Shaping a nanobody against an AIG2-like domain

An isoleucine sits on a strand near the N terminus of the target, a gamma-glutamylcyclotransferase AIG2-like domain-containing protein from Pirellulaceae, offering a greasy side chain just after a histidine and a glutamate. The binder facing it was a nanobody. All structures and outcomes here are model predictions, and experiments might tell a different story.

Target sequence: MAHEITPFFAYGTLKRGEEREKLWPARPLTVVTAFTQGRLYELGEYPGLVHGEDRIQGELWIFKHRDAANVLKALDEIEGYPRLYGREELPCETFDGQEISATTYLYADPDKLTDERRILPDENGVVVWKRQSIW

Starting nanobody: QVQLQESGGGLVQAGGSLRLSCKASGITLSDYDATWYRQAPGKERELVALIYGEIIIITVDSVKGRFTISRDNVQNTVYLEMNNLKPEDTAVYYCNAFDDDDDEEYWGQGTQVTVSS

Predicted starting complex, target first:
């Protein structure tokens, strides 16, 4: 029946234009900007998300249901699930205000996250990770 | 036999508006996810708007705030309201209905939208 689409929330290296974008194992129906609540940390070459109240900007990667198992399997390997990252469905909000639950990978050991590594909100109250420029 | 029939395309000036319609026959469109795609010459077909499930509407970033997808279950029709049109919106627009559980997907024939500068 309708709506068997499986969305994933990407906030780090899997985003469009980021280093690991090419690792998605299937072509999505679409990718749109979206937001979730959390707390985001810079870990050097990649970020870590944990629970929190900051407004985190990322992307919803939306796939047909028949691709969902293959995508989940690939992401579990990429994210080192469950040791390095766990995963949950988190409520995400699109620009249009639609709420959609999406599979999100959360950093598994928040005790390794220090305050100086926290990515702070910009002037609009939004937290977003971008790979650090070499300039 | 299942058919999706688009209408409402044409030539419009930049900044103008068009409303595309996609009338379904042979299926009840509310049982499917409804989608509008577009394909510009020499480019890959791209999704522009989707009704996900029964009520969730997703529009892609490039048309955010300008395009709106809607469905009229009484008329068995899905619409794409396009406002503030730009030359880069020029494309053939296709209606699509899909249901992954039954591995069903249907496409319309397309309607040309041309936006002059």
């Amino acid at each position: 029946m309708a709506h068997e689409i499986t969305p994933f929330f990407a906030y780090g290296t899997l985003k469009r234009g980021e280093e690991r974008e090419k690792l998605w194992p299937a072509r999505p129906l679409t990718v749109v900007t979206a937001f979730t609540q959390g707390r985001l940390y810079e870990l050097g070459e990649y970020p870590g998300l944990v629970h929190g109240e900051d407004r985190i900007q990322g992307e919803l990667w939306i796939f047909k249901h028949r691709d969902a198992a293959n995508v989940l399997k690939a992401l579990d390997e990429i994210e080192g699930y469950p040791r390095l990252y766990g995963r949950e469905e988190l409520p995400c909000e699109t620009f249009d205000g639609q709420e959609i639950s999406a599979t999100t990978y959360l950093y598994a050991d928040p005790d390794k996250l220090t305050d100086e590594r926290r990515i702070l909100p910009d002037e609009n109250g939004v937290v977003v990770w971008k790979r650090q420029s070499i300039w | 036999q299942v058919q999706l029939q688009e209408s409402g395309g044409g030539l419009v000036q930049a900044g103008g508006s068009l409303r595309l319609s996609c009338k379904a026959s042979g299926i009840t469109l509310s049982d499917y996810d409804a989608t509008w795609y577009r394909q510009a010459p020499g480019k890959e077909r791209e999704l522009v708007a989707l009704i996900y499930g029964e009520i969730i509407i997703i529009t892609v970033d490039s048309v955010k705030g300008r395009f709106t997808i809607s469905r009229d279950n009484v008329q068995n029709t899905v619409y794409l309201e396009m406002n503030n049109l730009k030359p880069e919106d020029t494309a053939v627009y296709y209606c699509n209905a899909f249901d992954d559980d039954d591995d069903e997907e249907y496409w319309g024939q397309g309607t040309q939208v041309t936006v002059s500068s």

Residues are numbered sequentially along each chain, not by an antibody scheme. At the start, the nanobody's CDR2 lay against the target's Ile5, Val32, Ile62 and Ile100, while its acidic CDR3 reached the target's Lys64 and Arg66. Each design was made from, and compared with, the best one so far, called the template.

The first design combined D31S, L50F, T59V and D103S. Asp31 had grazed the target's Met1, Leu50 had rested on its Ile5, Thr59 had hydrogen-bonded to its Asp96, and Asp103 had formed a salt bridge with its Arg66. The design ranked far worse and could not be placed reliably on the target. Lost polar contacts or extra bulk at position 50 could have been responsible.

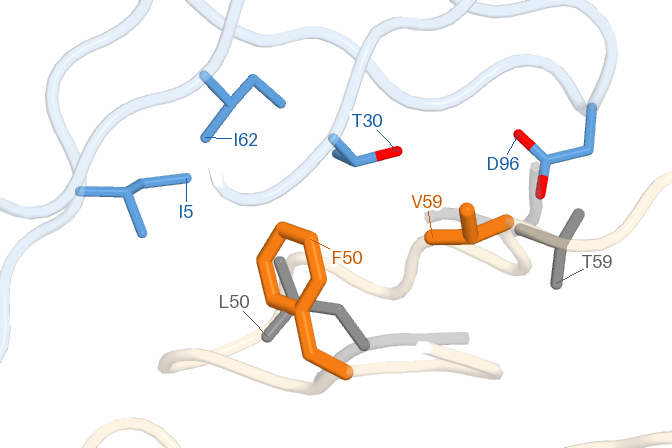
L50F and T59V near the target's Ile5, Thr30, Ile62 and Asp96, with old side chains gray, new ones orange and target residues blue. The close-ups each come from a single predicted structure, whose polar contacts are dashed; a bond that most other predictions lack is treated as absent in the text.

L50Y, I57N, T59Y and D100Y came next. Besides Leu50 and Thr59, these replaced Ile57, which brushed the target's Gln98, and Asp100, which lay against the target's Lys64 and His65 and hydrogen-bonded to the latter's backbone. This was a poorer predicted binder. Its position was uncertain, and no single mutation could be blamed.

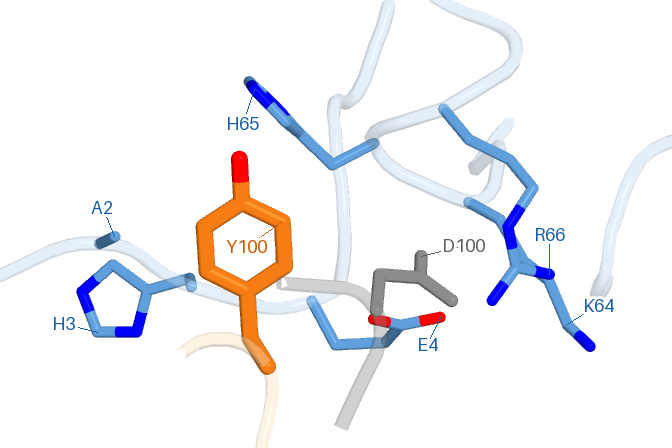
D100Y with the target's Glu4, Lys64, His65 and Arg66.

Another design carried D33L, L50I, T59D and D99V. Asp33 in CDR1 had touched the target's His3, Leu50 its Ile5 and Thr59 its Asp96, while Asp99 in CDR3 only skimmed its Met1. The ranking hardly moved. The nanobody shifted, bringing Leu33 and Val99 against the target's Glu4 and leaving Ile50 and Asp59 with faint contacts. New CDR2 contacts with the target's Ile5, Gln98 and Ile100 may have offset losses, including the hydrogen bonds from framework Asp61 to the target's Thr33.

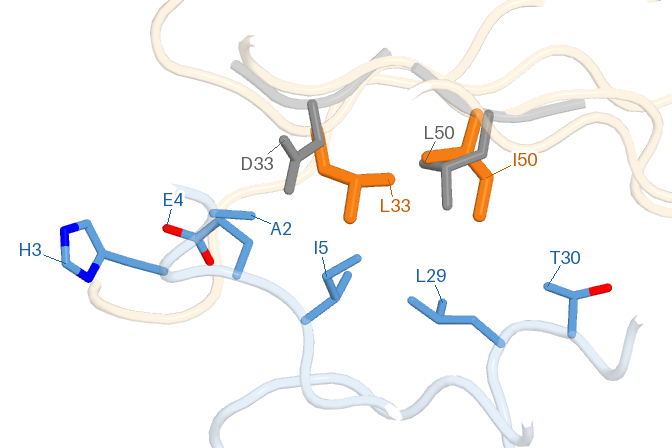
D33L and L50I with the target's His3, Glu4, Ile5 and Thr30.

D31I, Y32M, T59H and D101V were then tried together. Thr59 had its hydrogen bond to the target's Asp96, but Asp31 and Asp101 were at the fringe and Tyr32 had no lasting contact. The design ranked worse, with no dependable placement and so no contacts to explain why.

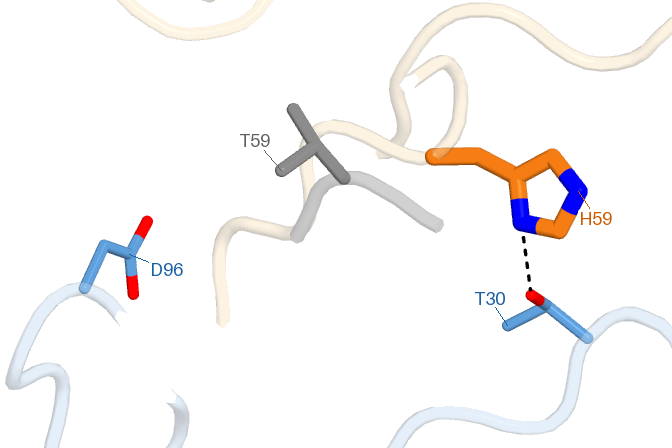
T59H beside the target's Thr30 and Asp96.

L50W changed only the CDR2 leucine resting on the target's Ile5. The modelled interface deteriorated sharply, and the nanobody no longer settled in a convincing position. Tryptophan's double ring was probably too large for the space between the two proteins.

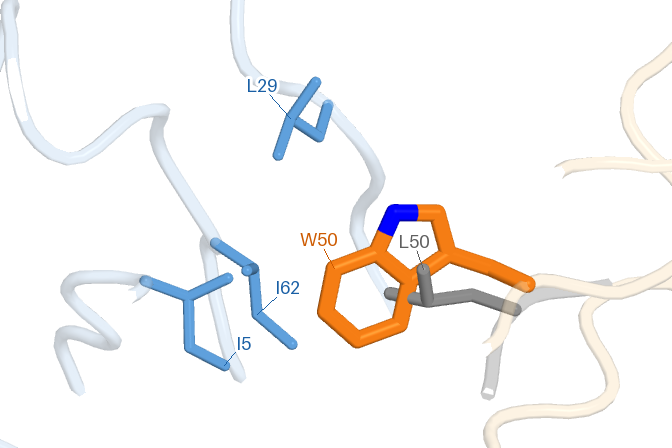
L50W with the target's Ile5, Leu29 and Ile62.

Further along CDR2, I56L replaced an isoleucine that just reached the target's Gln98. Predicted binding stayed about level. Leu56 met the target's Ile5 and Ile100, and in CDR3, Asp101 gained the target's His3 while Asp100 lost its His65. A similarly sized aliphatic side chain seemed to fit without adding much.

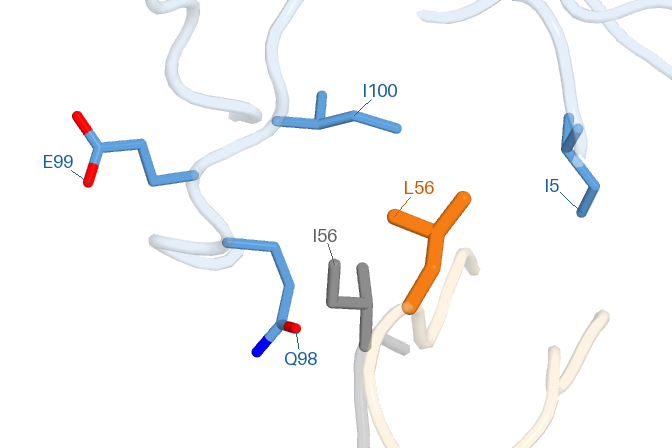
I56L among the target's Ile5, Gln98, Glu99 and Ile100.

D99Y put an aromatic ring in place of the aspartate that skimmed the target's Met1. The design ranked much like the template. Tyr99 leaned on the target's His3 and Asp61 drew against its Thr33, but Leu50 lost touch with its Ile5, so the changes may have cancelled out.

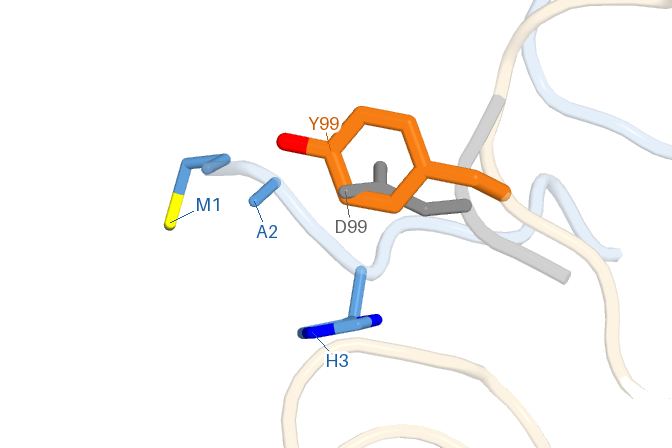
D99Y near the target's Met1, Ala2 and His3.

D102V altered a CDR3 aspartate with no regular partner on the target. The modelled interface was essentially unchanged. Valine found no partner either, suggesting that this position lay outside the binding surface.

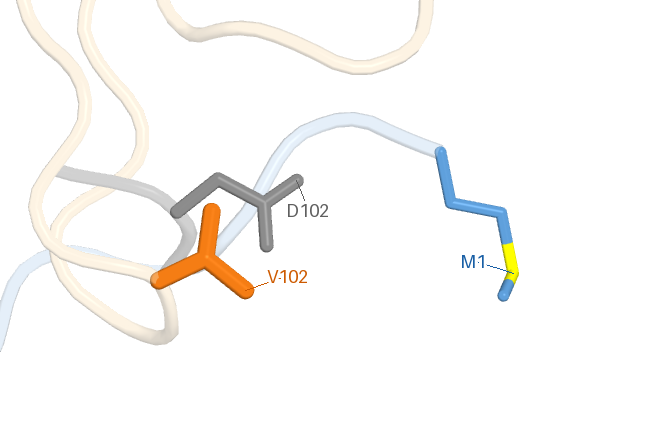
D102V with the target's Met1.

Y52A removed a CDR2 tyrosine that lay against the target's His3 and Ile5 and hydrogen-bonded to the Ile5 backbone. The design ranked far better and became the template. Ala52 still touched the target's Ile5, Ile56 reached its His3, and Asp33 now contacted its Glu4 and hydrogen-bonded to that residue's backbone. Despite its own contacts, the tyrosine had probably kept neighbouring residues from settling against the target's N-terminal segment.

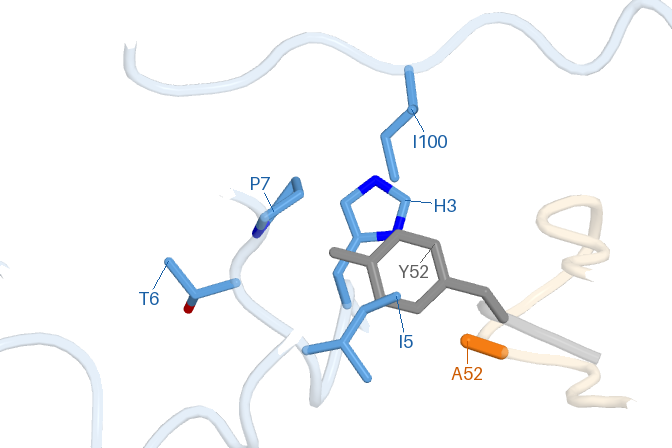
Y52A with the target's His3, Ile5, Thr6, Pro7 and Ile100.

In this template, Asp99 sat close to the target's Glu4, and D99S exchanged it for serine. The result was a better predicted binder, and the mutation was carried forward. Ser99 only brushed Glu4, and the nanobody's Phe98 gained contact with the target's Ile5, although Asp100 lost a salt bridge to its Arg66. Relief of repulsion between two carboxylates was the likely benefit. That would also fit the neutral result of D99Y, made when Asp99 had not been seen near Glu4.

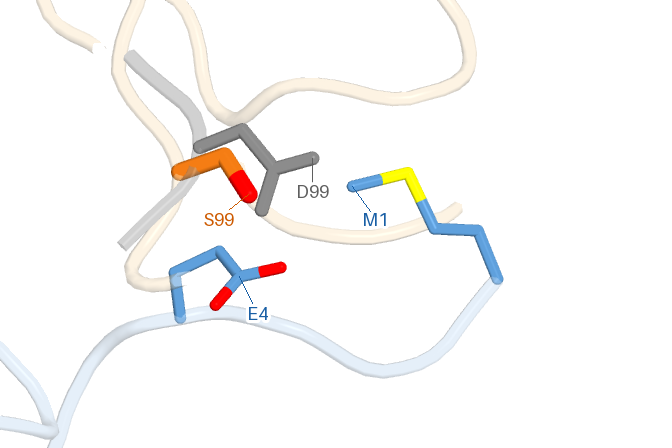
D99S with the target's Met1 and Glu4.

A52K placed a long, charged side chain where alanine touched the target's Ile5. It ranked far worse. Lys52 contacted the target's His3, Glu4 and Ile5 and hydrogen-bonded to the His3 backbone, but Asp33 lost its hydrogen bond to the Glu4 backbone, and Ile56 lost the target's His3 and Ile100. Like tyrosine, lysine appeared to make contacts at its neighbours' expense.

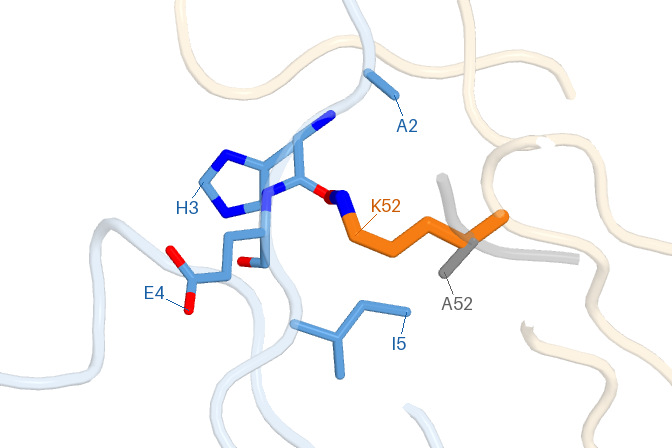
A52K with the target's Ala2, His3, Glu4 and Ile5.

L50F, I57Y, I58Y and F98I were introduced together. Leu50 had touched the target's Ile5, Ile57 had made a backbone hydrogen bond to its Gln98, Ile58 had covered its Val32 and Ile62, and Phe98 had spanned its Glu4, Ile5, Leu29 and Lys64. Predicted binding was much poorer, and no trustworthy arrangement emerged. The new rings may have crowded CDR2, or shrinking position 98 may have left a gap.

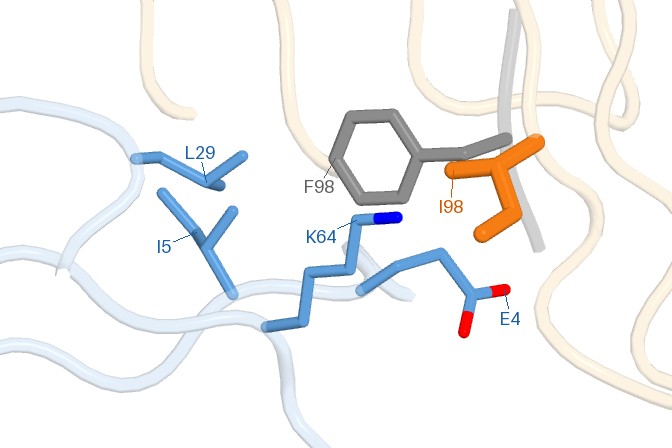
F98I, laid onto the template's pose, with the target's Glu4, Ile5, Leu29 and Lys64.

I56F enlarged the isoleucine lying against the target's His3 and Ile100. The modelled interface deteriorated greatly. Phe56 kept both partners and added the target's Ile5, Gln98 and Glu99, so the contacts alone did not explain the drop. Since leucine had been tolerated earlier, the rigid ring may simply have fitted badly.

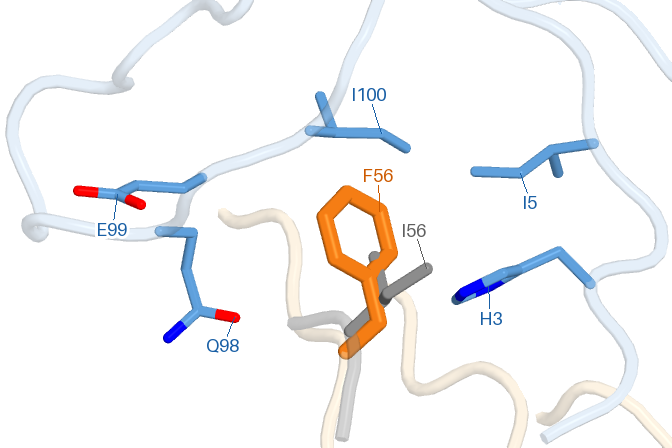
I56F among the target's His3, Ile5, Gln98, Glu99 and Ile100.

D103E lengthened the CDR3 aspartate that formed a salt bridge with the target's Arg66. The design ranked about the same. Glu103 held no consistent contact, which suggested that this bridge contributed little.

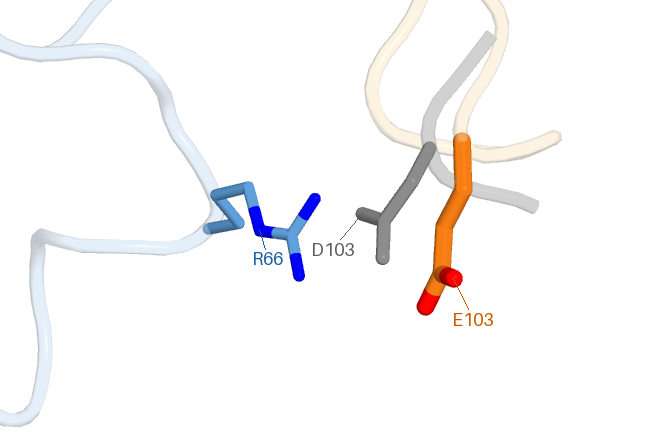
D103E with the target's Arg66.

With L50D, the leucine on the target's Ile5 became a carboxylate. This made a far poorer predicted binder, whose placement was unreliable. Burying a charge against hydrophobic residues is costly, so position 50 appeared sensitive to polarity as well as size.

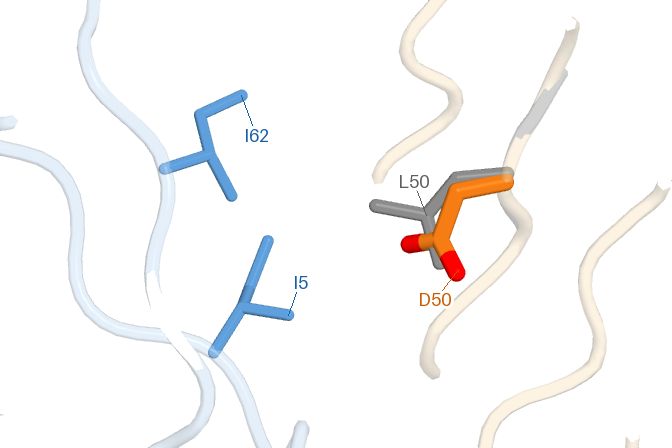
L50D, laid onto the template's pose, with the target's Ile5 and Ile62.

D31K, L50F, I55L and T59S formed the next design. Leu50 had rested on the target's Ile5, while Asp31 had only grazed its Glu4, Ile55 its Gln98, and Thr59 its Val32 and Asp96. The design ranked far worse. The nanobody shifted, with Phe50 meeting the target's Ile5 and Ile62, Leu55 its Ile100 and Ser59 its Thr30, while Lys31 had no partner. Leu47, Ala52 and Ile56 of the nanobody each lost contact with a target residue. Bulk at position 50 was a plausible cause, given L50W, though phenylalanine was never tested alone.

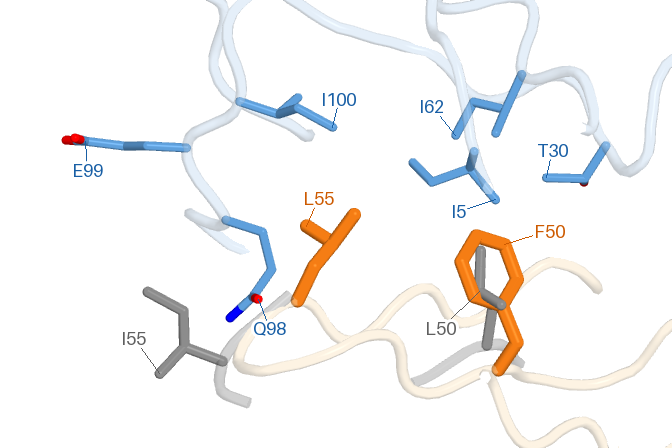
L50F and I55L with the target's Ile5, Ile62, Gln98 and Ile100.

Another combination brought in D33V, G53T, I56L and F98W. Asp33 had touched the target's His3 and hydrogen-bonded to its Glu4 backbone, Gly53 had skimmed its Ala2 and His3, Ile56 had met its His3 and Ile100, and Phe98 had covered its Glu4, Ile5, Leu29 and Lys64. The modelled interface improved, and this became the template. Trp98 kept the same partners, Val33 lay against the target's Glu4, Leu56 bridged its Ile5 and Ile100, and Thr53 made no lasting contact. Ser99 gained hydrogen bonds to the target's Glu4 and Arg66, and Ile55 to its Gln98, while the Ala52 contact with Ile5 and the Asp103 salt bridge disappeared. A broader ring and one less acid near Glu4 may have helped, but no mutation could be credited alone.

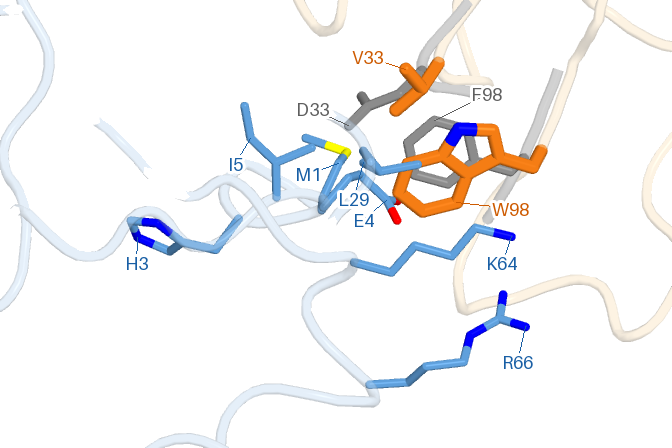
F98W and D33V with the target's His3, Glu4, Ile5, Leu29, Lys64 and Arg66.

That design was the best overall. Carrying D33V, Y52A, G53T, I56L, F98W and D99S, it ranked far better than the start, and its interface was predicted with confidence.

Final nanobody: QVQLQESGGGLVQAGGSLRLSCKASGITLSDYVATWYRQAPGKERELVALIATEILIITVDSVKGRFTISRDNVQNTVYLEMNNLKPEDTAVYYCNAWSDDDDEEYWGQGTQVTVSS

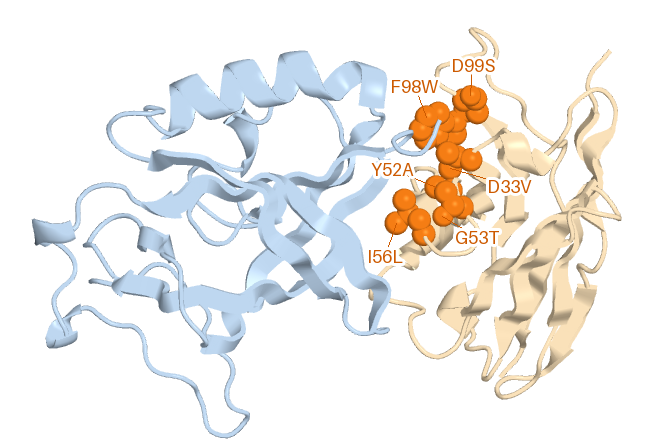
The final complex, with the target pale blue, the nanobody pale orange and side chains that differ from the start shown as orange spheres.

The predictions favored a close hydrophobic fit over the target's Ile5, Leu29, Ile62 and Ile100. In the best design, this came from aliphatic side chains at nanobody positions 47, 56 and 58 and a large aromatic at 98. They also favored a small residue at 52, leucine at 50, and a small, uncharged hydrogen-bonding residue at 99, beside the target's Glu4.

Polar contacts completed the modelled interface, though most were never tested singly. The nanobody's residues 55 and 57 made backbone hydrogen bonds to the target's Gln98, and its Asp61 engaged the target's Arg16 and Thr33. Its Asp100 and Glu105 paired with the target's Arg66 and Lys64 respectively, while its own Lys64 rested on the target's Phe95.

The predictions argued against an aromatic ring or an acid at nanobody position 50, a long or bulky side chain at 52, phenylalanine at 56, and an acid at 99 when it faced the target's Glu4. Around the target's Ile5, they favored side chains that left their neighbours room to fit over those that merely touched more of the target.